Sequence changes in a minibinder against a DUF4160 domain-containing protein

The target is a bacterial DUF4160 domain-containing protein, and the binder is a 94-residue minibinder.

Target sequence: MPTILRIGRYQFKFFSNERGEPPHIHVKAGDQEAKFWLSPPGVASNYGFKSHELKEIRQIIQAYQADFLEAWDEYFG

Starting binder sequence: DELEKEIMKFYRIFRAALNGEGEPDLSPEFVKEAYELVRKSKNDEIIEKHIAVFHNLRIKLENDKKYRKLVKALNLYARILVRLVIRRKLRRAR

A model of the two together, with the target as the first chain:
């Protein structure tokens, strides 16, 4: 499953989407992992990220939301 | 390498603007030069490093009215790099 972007320590990845969930993206950094909805941006699940890290990730997703959504449509569409 | 030197040229322009040495050029020519440089690059890690730098600068300055034009330029340039890297990584994943 591809890493589509890295910003600092955060790796943004698409995983399998067999059941057509709303657009989302996985974020990994070391042992930490989270799932974020893309539209609107928001945490779906979190394993190990602290609150300030989740805010940073949300800000990144907000800044590049259109690009992540376009990538989602290209990869799963 | 030579590509890294060219990317650092654009980075220095934005850093100079932060130090009060003028504002970055927002012209279509500047954007076109940035796009062509990234389009020719084979090293996504170098480009992603610069995305991180520009993103962090934008976040630091985004609420400061003194730097509104600089933040706009940083956002534009960062988005060009982000779009290109994402599309290239998706192409490789297929």
């Amino acid at each position: 499953m591809p890493t589509i972007l890295r910003i600092g320590r955060y790796q943004f990845k698409f995983f399998s989407n067999e059941r057509g969930e709303p657009p989302h993206i996985h974020v990994k950094a070391g042992d930490q992992e989270a799932k974020f909805w893309l539209s609107p941006p928001g945490v779906a699940s979190n394993y190990g990220f602290k609150s300030h890290e989740l805010k940073e990730i949300r800000q990144i997703i907000q800044a590049y939301q259109a690009d992540f959504l376009e990538a989602w449509d290209e990869y799963f569409g | 390498d030579e590509l890294e030197k060219e990317i650092m040229k654009f980075y220095r322009i934005f850093r100079a603007a932060l130090n009060g040495e003028g504002e970055p050029d927002l012209s279509p020519e500047f954007v076109k030069e940035a796009y062509e440089l990234v389009r020719k690059s084979k090293n996504d890690e170098i480009i992603e490093k610069h995305i991180a730098v520009f993103h962090n600068l934008r976040i630091k300055l985004e609420n400061d009215k003194k730097y509104r034009k600089l933040v706009k330029a940083l956002n534009l340039y960062a988005r060009i790099l982000v779009r290109l890297v994402i599309r290239r990584k998706l192409r490789r994943a297929r």

All structures and all changes in binding described here are computed predictions, not measurements.

1. Step 1 makes p.His55Phe, p.Ala78Glu, p.Arg87Glu and p.Arg94Lys in the starting design. Predicted affinity rises, and all four changes are carried forward. Residue 55 is on binder helix 3, where His55 lies against target Ile60 and Tyr64 and hydrogen-bonds to Tyr64. Phe55 gives up that hydrogen bond but spreads over target Gln59, Ile60, Ala63 and Tyr64. On helix 4, Ala78 only rests against target Tyr64, while Glu78 also hydrogen-bonds to it. Arg87 loses its salt bridge with target Glu70 on becoming Glu, which has no steady partner. In the C-terminal loop, Arg94 hydrogen-bonds to the backbone of target Glu74, and Lys94 forms a salt bridge with that residue instead. A likely contributor is the nonpolar ring of Phe55, which suits the largely greasy surface around Ile60 and Ala63, though the step does not separate it from the other changes.

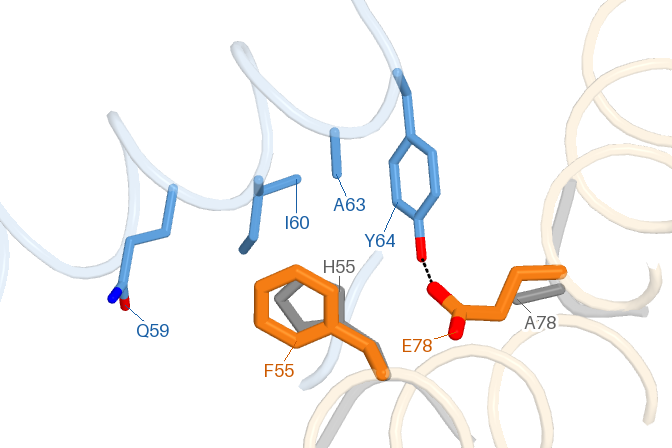
p.His55Phe and p.Ala78Glu, with the old side chains in gray, the new ones in orange and target residues Gln59, Ile60, Ala63 and Tyr64 in blue. Here and below, any dashes link polar atoms that lie close in one sampled model; the discussion ignores those that don't recur across predictions.

2. Step 2 adds p.Phe54Met and p.Lys89Gln to the best design so far. Predicted affinity rises again, and both changes are kept. Residue 54, on helix 3, has no steady contact with the target either as Phe or as Met. Residue 89, on helix 4, lies against target Ile4 both as Lys and as Gln, so the positive charge goes but the contact stays. Nearby, the binder's Leu90 no longer reaches target Ile4 and Phe14. The listed contacts therefore do not explain the gain, and nothing here shows which change brings it.

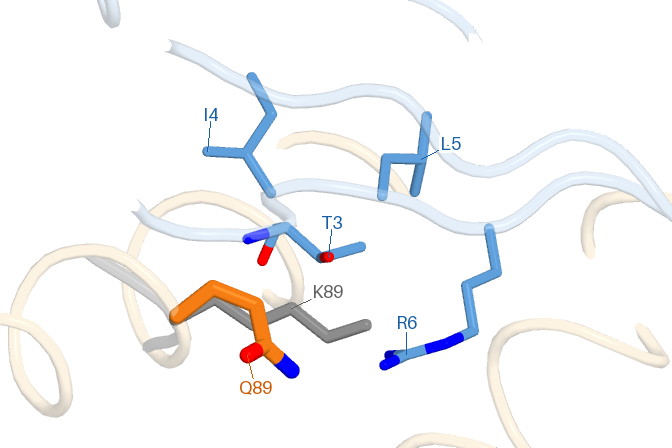
p.Lys89Gln, with target residues Thr3, Ile4, Leu5 and Arg6.

3. Step 3 combines p.Ala52Ser with p.Asn75His. Predicted affinity is essentially unchanged, and the best design so far stands without them. Residue 52 is on helix 3 at the edge of the interface, where Ala and Ser alike make only slight contact with target Ile7 and Gly8. Residue 75 is on helix 4. Asn75 has no steady target contact, whereas His75 hydrogen-bonds to the backbone of target Ala63. One added hydrogen bond need not shift affinity much, perhaps because both partners can bond to water when the proteins are apart.

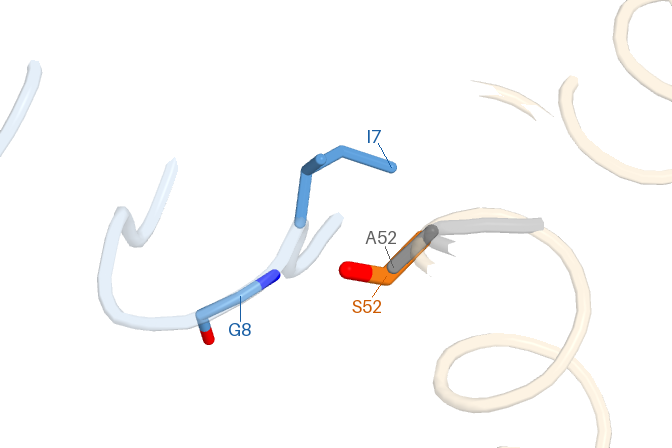
p.Ala52Ser, with target residues Ile7 and Gly8.

4. Step 4 brings together p.Glu48Gln, p.Ala52Phe, p.Phe55Tyr and p.Gln89Glu. Predicted affinity falls, and none of the four is kept. On helix 3, Gln48 keeps what Glu48 has in the best design so far: a hydrogen bond to the backbone of target Arg6 and contact with its side chain. Phe52 presses more fully against target Ile7 and Gly8 than Ala52 does. Tyr55 touches only target Ile60, where Phe55 also covers Gln59 and Ala63. Glu89 still lies against target Ile4. The narrower contact at residue 55 may account for part of the loss, since Tyr adds a polar hydroxyl to a ring that sits among nonpolar groups. The extra contact from Phe52 does not make up the difference.

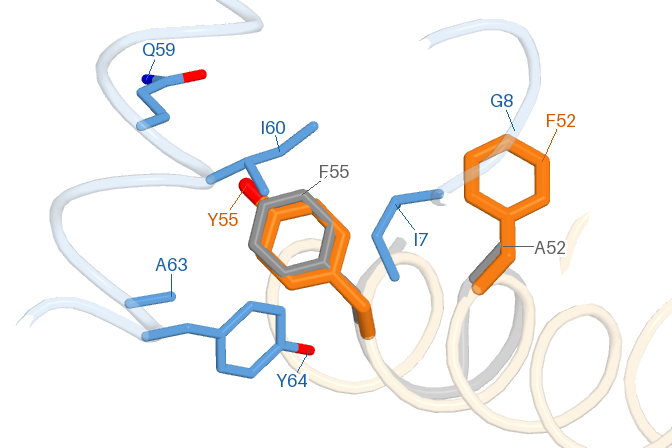
p.Phe55Tyr and p.Ala52Phe, with target residues Ile7, Gly8, Gln59, Ile60, Ala63 and Tyr64.

5. In step 5 the changes are p.Arg58Phe and p.Leu90Asn. Predicted affinity falls sharply, so the best design so far is unchanged. Arg58, on helix 3, has only a glancing contact with target Ala63 and Tyr64. Leu90, on helix 4, sits against target Ala71, Glu74 and Tyr75. The model finds no reliable position for either new side chain, so their contacts cannot be read. Asn90 is a plausible source of trouble, because it puts a polar amide where a nonpolar side chain had been lying against the target, but p.Arg58Phe may also contribute.

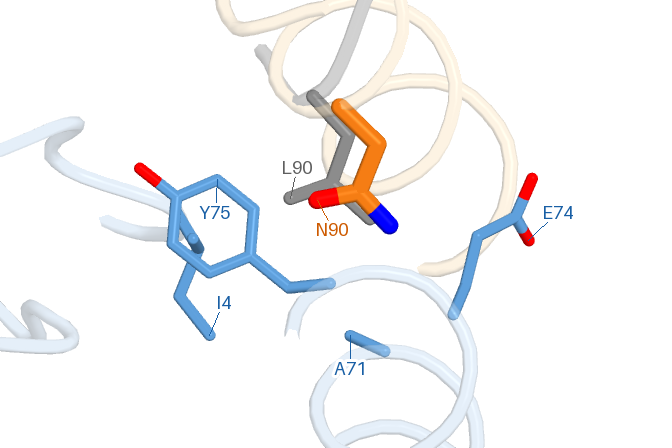
p.Leu90Asn, with target residues Ile4, Ala71, Glu74 and Tyr75.

6. Step 6 makes p.Glu29Asp and p.Val38Ala, both on helix 2. Predicted affinity falls, and neither change is carried forward. No steady target contact is seen at residue 29 or residue 38, before or after. The visible difference lies elsewhere: the binder's Arg83, on helix 4, loses its salt bridge with target Asp67. That loss fits the result, but the contacts do not show how changes on helix 2 would lead to it.

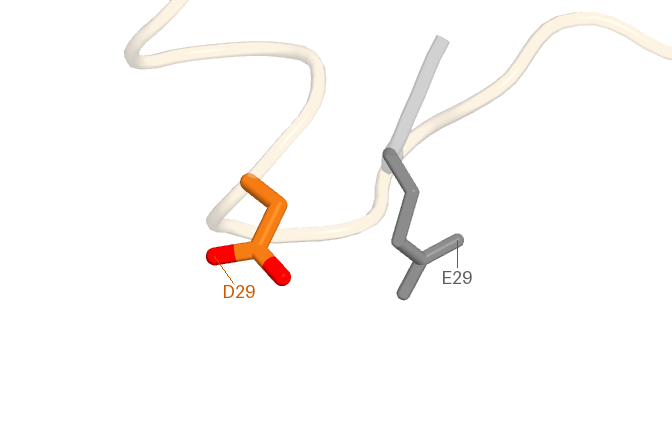
p.Glu29Asp, with the old binder laid onto the new pose and no target residue close enough to be drawn.

7. Step 7 pairs p.Asp25Arg, in a loop, with p.Ile46Leu, on helix 3. Predicted affinity falls, and the best design so far remains in place. Neither position has a steady target contact with the old residue or the new one. The first change reverses a charge, and the second only rearranges a nonpolar side chain of the same size. Nothing in the interface explains the drop, and the two changes cannot be told apart.

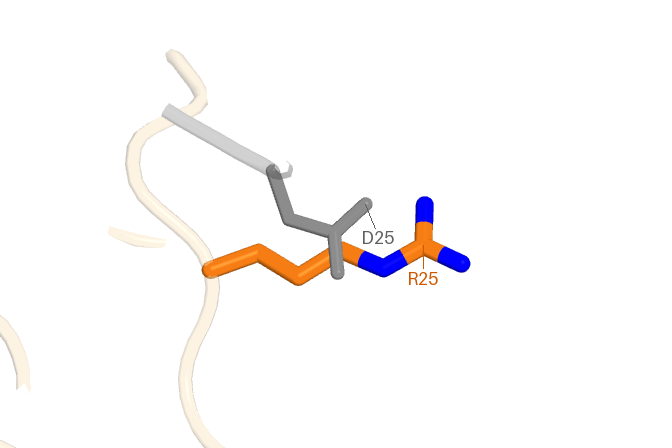
p.Asp25Arg, with no target residue close enough to be drawn.

8. Step 8 introduces p.Ala52Met, p.Phe55Val, p.Arg79Ile and p.Val85Tyr. Predicted affinity falls sharply, and all four are dropped. Met52 gains fuller contact with target Ile7 and Gly8, and Tyr85, on helix 4, reaches target Ile4 as well as the Leu5 that Val85 already touches. Against this, Val55 keeps only a slight touch on target Tyr64, and Ile79 loses both Arg79's contact with Tyr64 and its salt bridge with target Asp67. Glu48 also loses its hydrogen bond to the backbone of target Arg6, while Val82 and Ile86 move off Asp67. One probable factor is that uncharged Ile79 cannot pair with the negative Asp67.

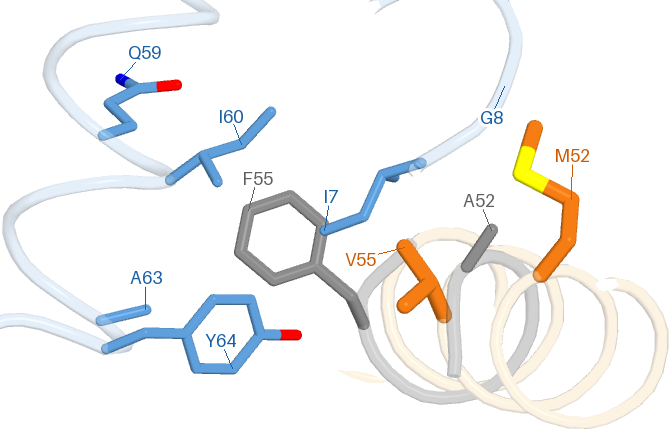
p.Phe55Val and p.Ala52Met, with target residues Ile7, Gly8, Gln59, Ile60, Ala63 and Tyr64.

9. Step 9 consists of p.Glu48Asp, p.Arg58Val, p.Val82Met and p.Lys94Arg. Predicted affinity falls sharply, and the best design so far stays as it is. In that design, Glu48 holds target Arg6 through its backbone and side chain, Arg58 lightly touches Ala63 and Tyr64, Val82 lies against Leu5, Tyr64 and Asp67, and Lys94 pairs with Glu74. None of the replacements settles into a dependable position. Since p.Lys94Arg keeps the charge, the shorter Asp48 or the longer Met82 may matter more, but this step cannot decide between them.

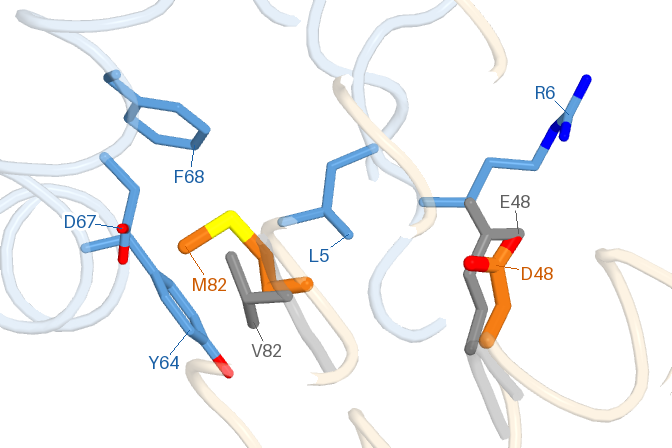
p.Val82Met and p.Glu48Asp, with target residues Leu5, Arg6, Tyr64, Asp67 and Phe68.

10. Step 10 applies p.Glu48Gln, p.Arg79Pro, p.Val82Leu and p.Leu90Pro. A sharp fall in predicted affinity follows, and nothing is carried forward. The residues replaced all contact the target: Glu48 at Arg6, Arg79 at Tyr64 and Asp67, Val82 at Leu5, Tyr64 and Asp67, and Leu90 at Ala71, Glu74 and Tyr75. The model places none of the new side chains with confidence. The two prolines are the likeliest cause, because proline within a helix tends to disrupt it, and residues 79 and 90 are both on helix 4.

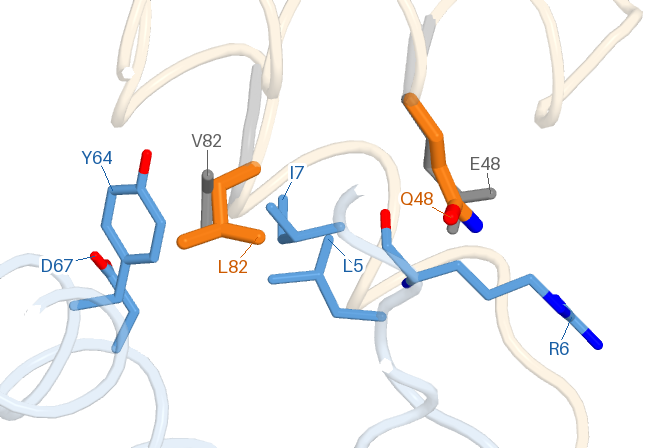
p.Val82Leu and p.Glu48Gln, with the variant laid onto the earlier design's pose and target residues Leu5, Arg6, Ile7, Tyr64 and Asp67.

11. Step 11 makes p.Phe55Tyr, p.Arg79Glu, p.Val82Ile and p.Lys94Pro. Predicted affinity falls sharply, and the four changes are set aside. Tyr55 hydrogen-bonds to the backbone of target Ile60 and lies against Ile60 and Tyr64, but no longer covers Gln59 and Ala63. Ile82 keeps Val82's contacts with target Leu5, Tyr64 and Asp67. Pro94 has no steady contact in place of Lys94's salt bridge with Glu74, and the binder's Glu78 no longer lies against Tyr64. The clearest problem is probably Glu79, which replaces a salt bridge to target Asp67 with two negative charges close together.

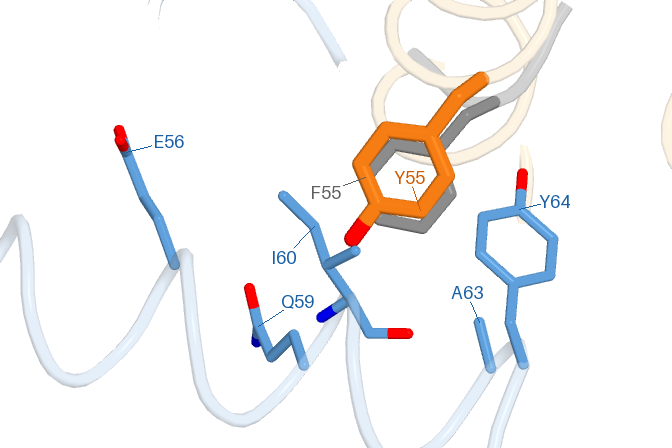
p.Phe55Tyr, with target residues Glu56, Gln59, Ile60, Ala63 and Tyr64.

12. Step 12 joins p.Glu36Asn, p.Ala52Ser, p.Asn75His and p.Glu78Ser. Predicted affinity rises, and all four become part of the best design so far. Residue 36, on helix 2, has no steady target contact before or after. Ser52 makes the same slight contact with target Ile7 and Gly8 as Ala52, and His75 now rests against target Ala63. Ser78 retains both the hydrogen bond to target Tyr64 and the contact with it that Glu78 had, while Val82 moves off Asp67. Step 3 tried p.Ala52Ser and p.Asn75His in the same parent design with no real effect, so the rise probably depends on p.Glu36Asn, p.Glu78Ser or both, perhaps in combination with the other two. The contacts do not show how.

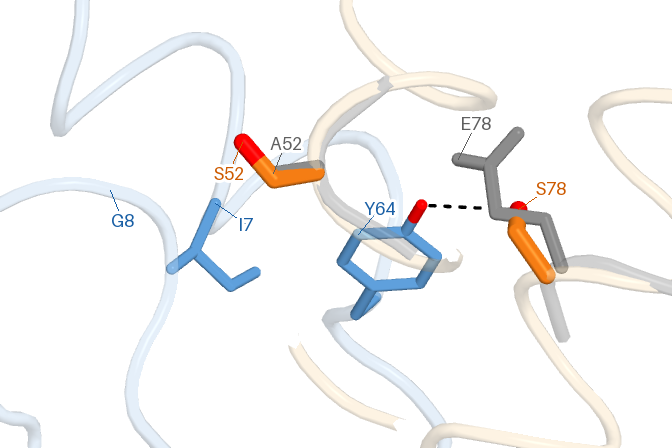
p.Glu78Ser and p.Ala52Ser, with target residues Ile7, Gly8 and Tyr64.

13. Step 13 tests p.Leu18Val, on helix 1, together with p.Asp44Asn, on helix 3. Predicted affinity holds level, and the best design so far is retained. Neither residue has a steady target contact in either form. Val18 is slightly smaller than Leu18 but still nonpolar, and Asn44 is close in size to Asp44 but uncharged. With no change at the interface, a flat result is unsurprising.

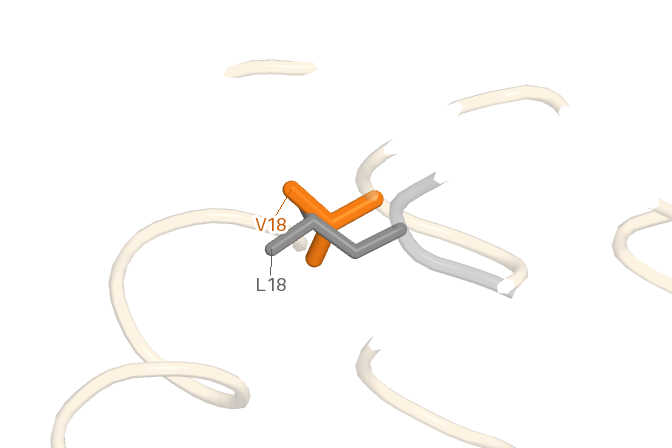
p.Leu18Val, with no target residue close enough to be drawn.

14. Step 14 replaces four interface residues through p.Phe55Ile, p.Ser78Phe, p.Arg79Met and p.Val82Met. Predicted affinity falls sharply, and none is adopted. Before the step, Phe55 covers target Gln59, Ile60, Ala63 and Tyr64; Ser78 hydrogen-bonds to Tyr64; Arg79 touches Tyr64 and pairs with Asp67; and Val82 lies against Leu5 and Tyr64. Afterwards, the model gives no trustworthy placement for any of the four. Met79 lacks the positive charge that pairs with Asp67, which probably contributes, but the shares of the other changes remain unknown.

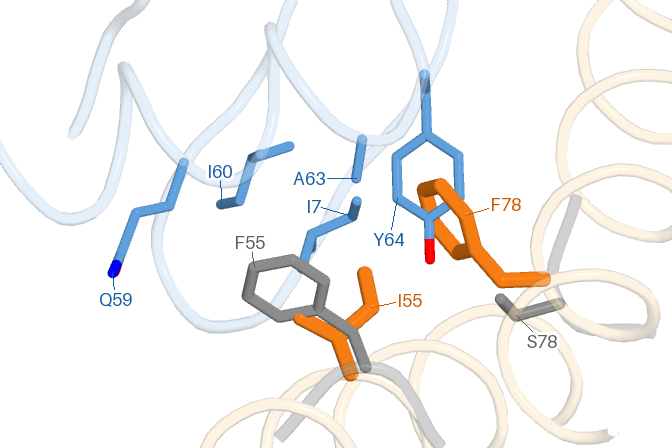
p.Phe55Ile and p.Ser78Phe, with the variant laid onto the earlier design's pose and target residues Ile7, Gln59, Ile60, Ala63 and Tyr64.

15. Step 15 makes only p.Ser78Leu and p.Val82Tyr, both on helix 4. Predicted affinity falls sharply, leaving the best design so far untouched. Ser78 hydrogen-bonds to target Tyr64, a bond that the side chain of Leu78 cannot make. Val82 lies against target Leu5 and Tyr64, and Tyr82 is much bulkier. Neither new side chain is placed reliably. Excess size at these closely spaced positions is a reasonable explanation, although either change alone might be enough.

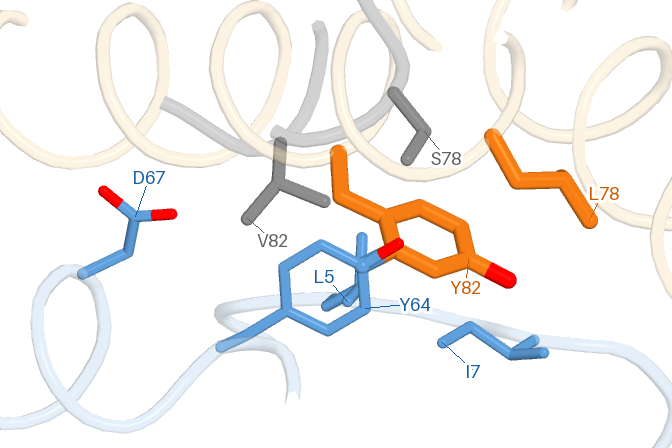
p.Val82Tyr and p.Ser78Leu, with target residues Leu5, Ile7, Tyr64 and Asp67.

16. Step 16 contains p.Glu45Ser, p.Glu48Asp, p.Phe55Arg and p.Gln89Asn. Predicted affinity falls sharply, and the changes are not kept. Residue 45, on helix 3, has no steady contact in either form. Glu48 has a salt bridge with target Arg6 as well as a hydrogen bond to its backbone, whereas Asp48 scarcely meets that residue. Arg55 keeps contact with target Ile60 alone, losing Gln59, Ala63 and Tyr64. Asn89, by contrast, gains hydrogen bonds to the backbone of target Thr3 and Ile4. Those gains do not offset the rest, and a likely reason is that Arg55 brings a charge to a mainly nonpolar patch.

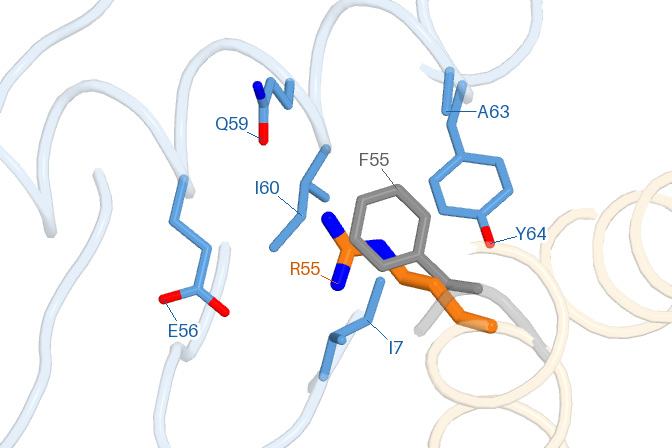
p.Phe55Arg, with target residues Ile7, Glu56, Gln59, Ile60, Ala63 and Tyr64.

17. Step 17 makes p.Glu45Gln and p.Leu90Tyr. Predicted affinity barely moves, and the best design so far is not replaced. Gln45, like Glu45, has no steady target contact. Leu90 lies against target Phe14, Ala71, Glu74 and Tyr75. Tyr90 keeps Glu74 and Tyr75 and adds a hydrogen bond to the backbone of Glu74, but leaves Phe14 and Ala71. Elsewhere, the binder's Glu87 comes close to the like-charged Glu74, and its Ala93 leaves target Pro2. The gains and losses appear roughly to cancel.

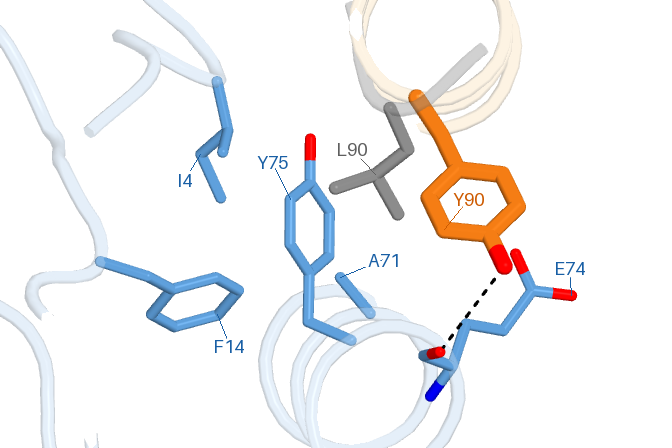
p.Leu90Tyr, with target residues Ile4, Phe14, Ala71, Glu74 and Tyr75.

18. Step 18 applies p.Glu45Lys, p.Glu48Ala, p.Arg83Gly and p.Ile86Val. Predicted affinity falls sharply, and none of the changes is taken up. Lys45 has no steady contact, as before. Ala48 barely meets target Arg6, losing Glu48's salt bridge and hydrogen bond. Gly83 likewise loses the salt bridge that Arg83 makes with target Asp67, and Val86 keeps Ile4 but not Phe68. Val82 regains contact with Asp67, while Ala93 leaves Pro2. Removing two charged side chains that pair with the target probably explains much of the fall, though their separate effects are not known.

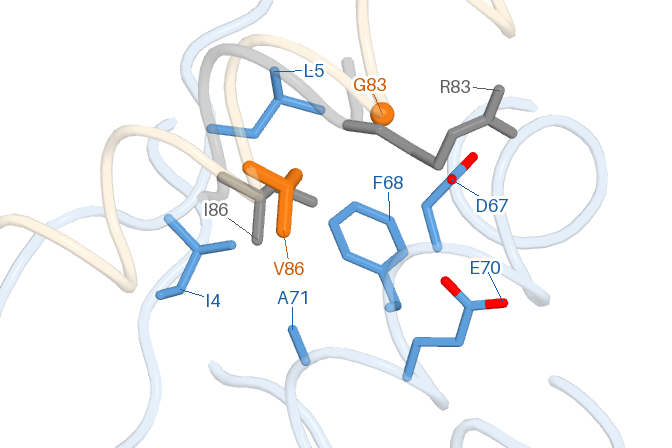
p.Ile86Val and p.Arg83Gly, with target residues Ile4, Leu5, Asp67, Phe68, Glu70 and Ala71.

The best design overall is the one produced by step 12. Its predicted affinity is far higher than that of the starting design, and the model is confident of its interface.

Final binder sequence: DELEKEIMKFYRIFRAALNGEGEPDLSPEFVKEAYNLVRKSKNDEIIEKHISVMFNLRIKLENDKKYRKLVKALHLYSRILVRLVIERQLRRAK

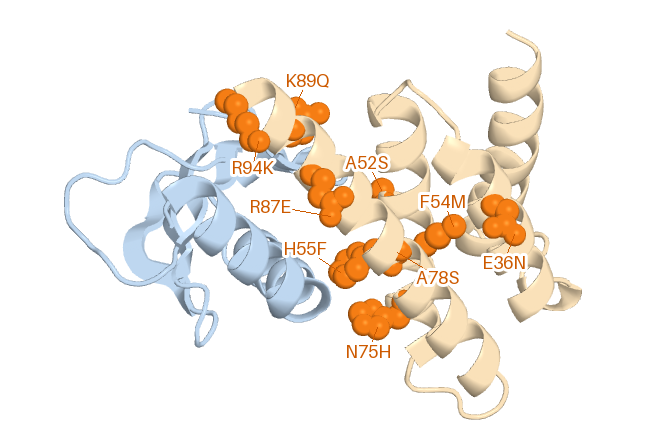
The whole final complex, with the target in pale blue, the binder in pale orange and the side chains that differ from the start shown as orange spheres.

Taken together, the predictions favor a binder that uses helices 3 and 4 to combine nonpolar contact with a few well-placed charges. At residue 55, they favor Phe over target Gln59, Ile60, Ala63 and Tyr64. Tyr, Val, Ile and Arg all appear in steps that lose predicted affinity, though always beside other changes. Residue 90 calls for a large side chain with nonpolar surface: Leu serves well and Tyr is tolerated, while Asn and Pro accompany sharp falls. Val82 and Ile86 are best left alone, since every step that alters either one does badly.

The charged positions follow the target's own charges. Glu48 suits target Arg6, and Arg79 and Arg83 suit target Asp67. Every step that replaces one of them loses predicted affinity, even when Glu48 becomes the similar Gln or Asp. Lys94 can pair with target Glu74, but its own importance is not isolated.

Smaller residues fit best at two sites. Residue 52 accepts Ala or Ser, whereas the steps with Phe or Met do worse despite added contact. Residue 78 favors a side chain that can hydrogen-bond to target Tyr64, with Ser in the best design and Leu and Phe in steps that fall sharply. Gln89 is a sound choice beside target Ile4. The main things to avoid are negative charge near Asp67, proline within helix 4, and polar or charged replacements in the nonpolar patches. Positions far from the target are not automatically free to change, because two steps confined to them also lower predicted affinity.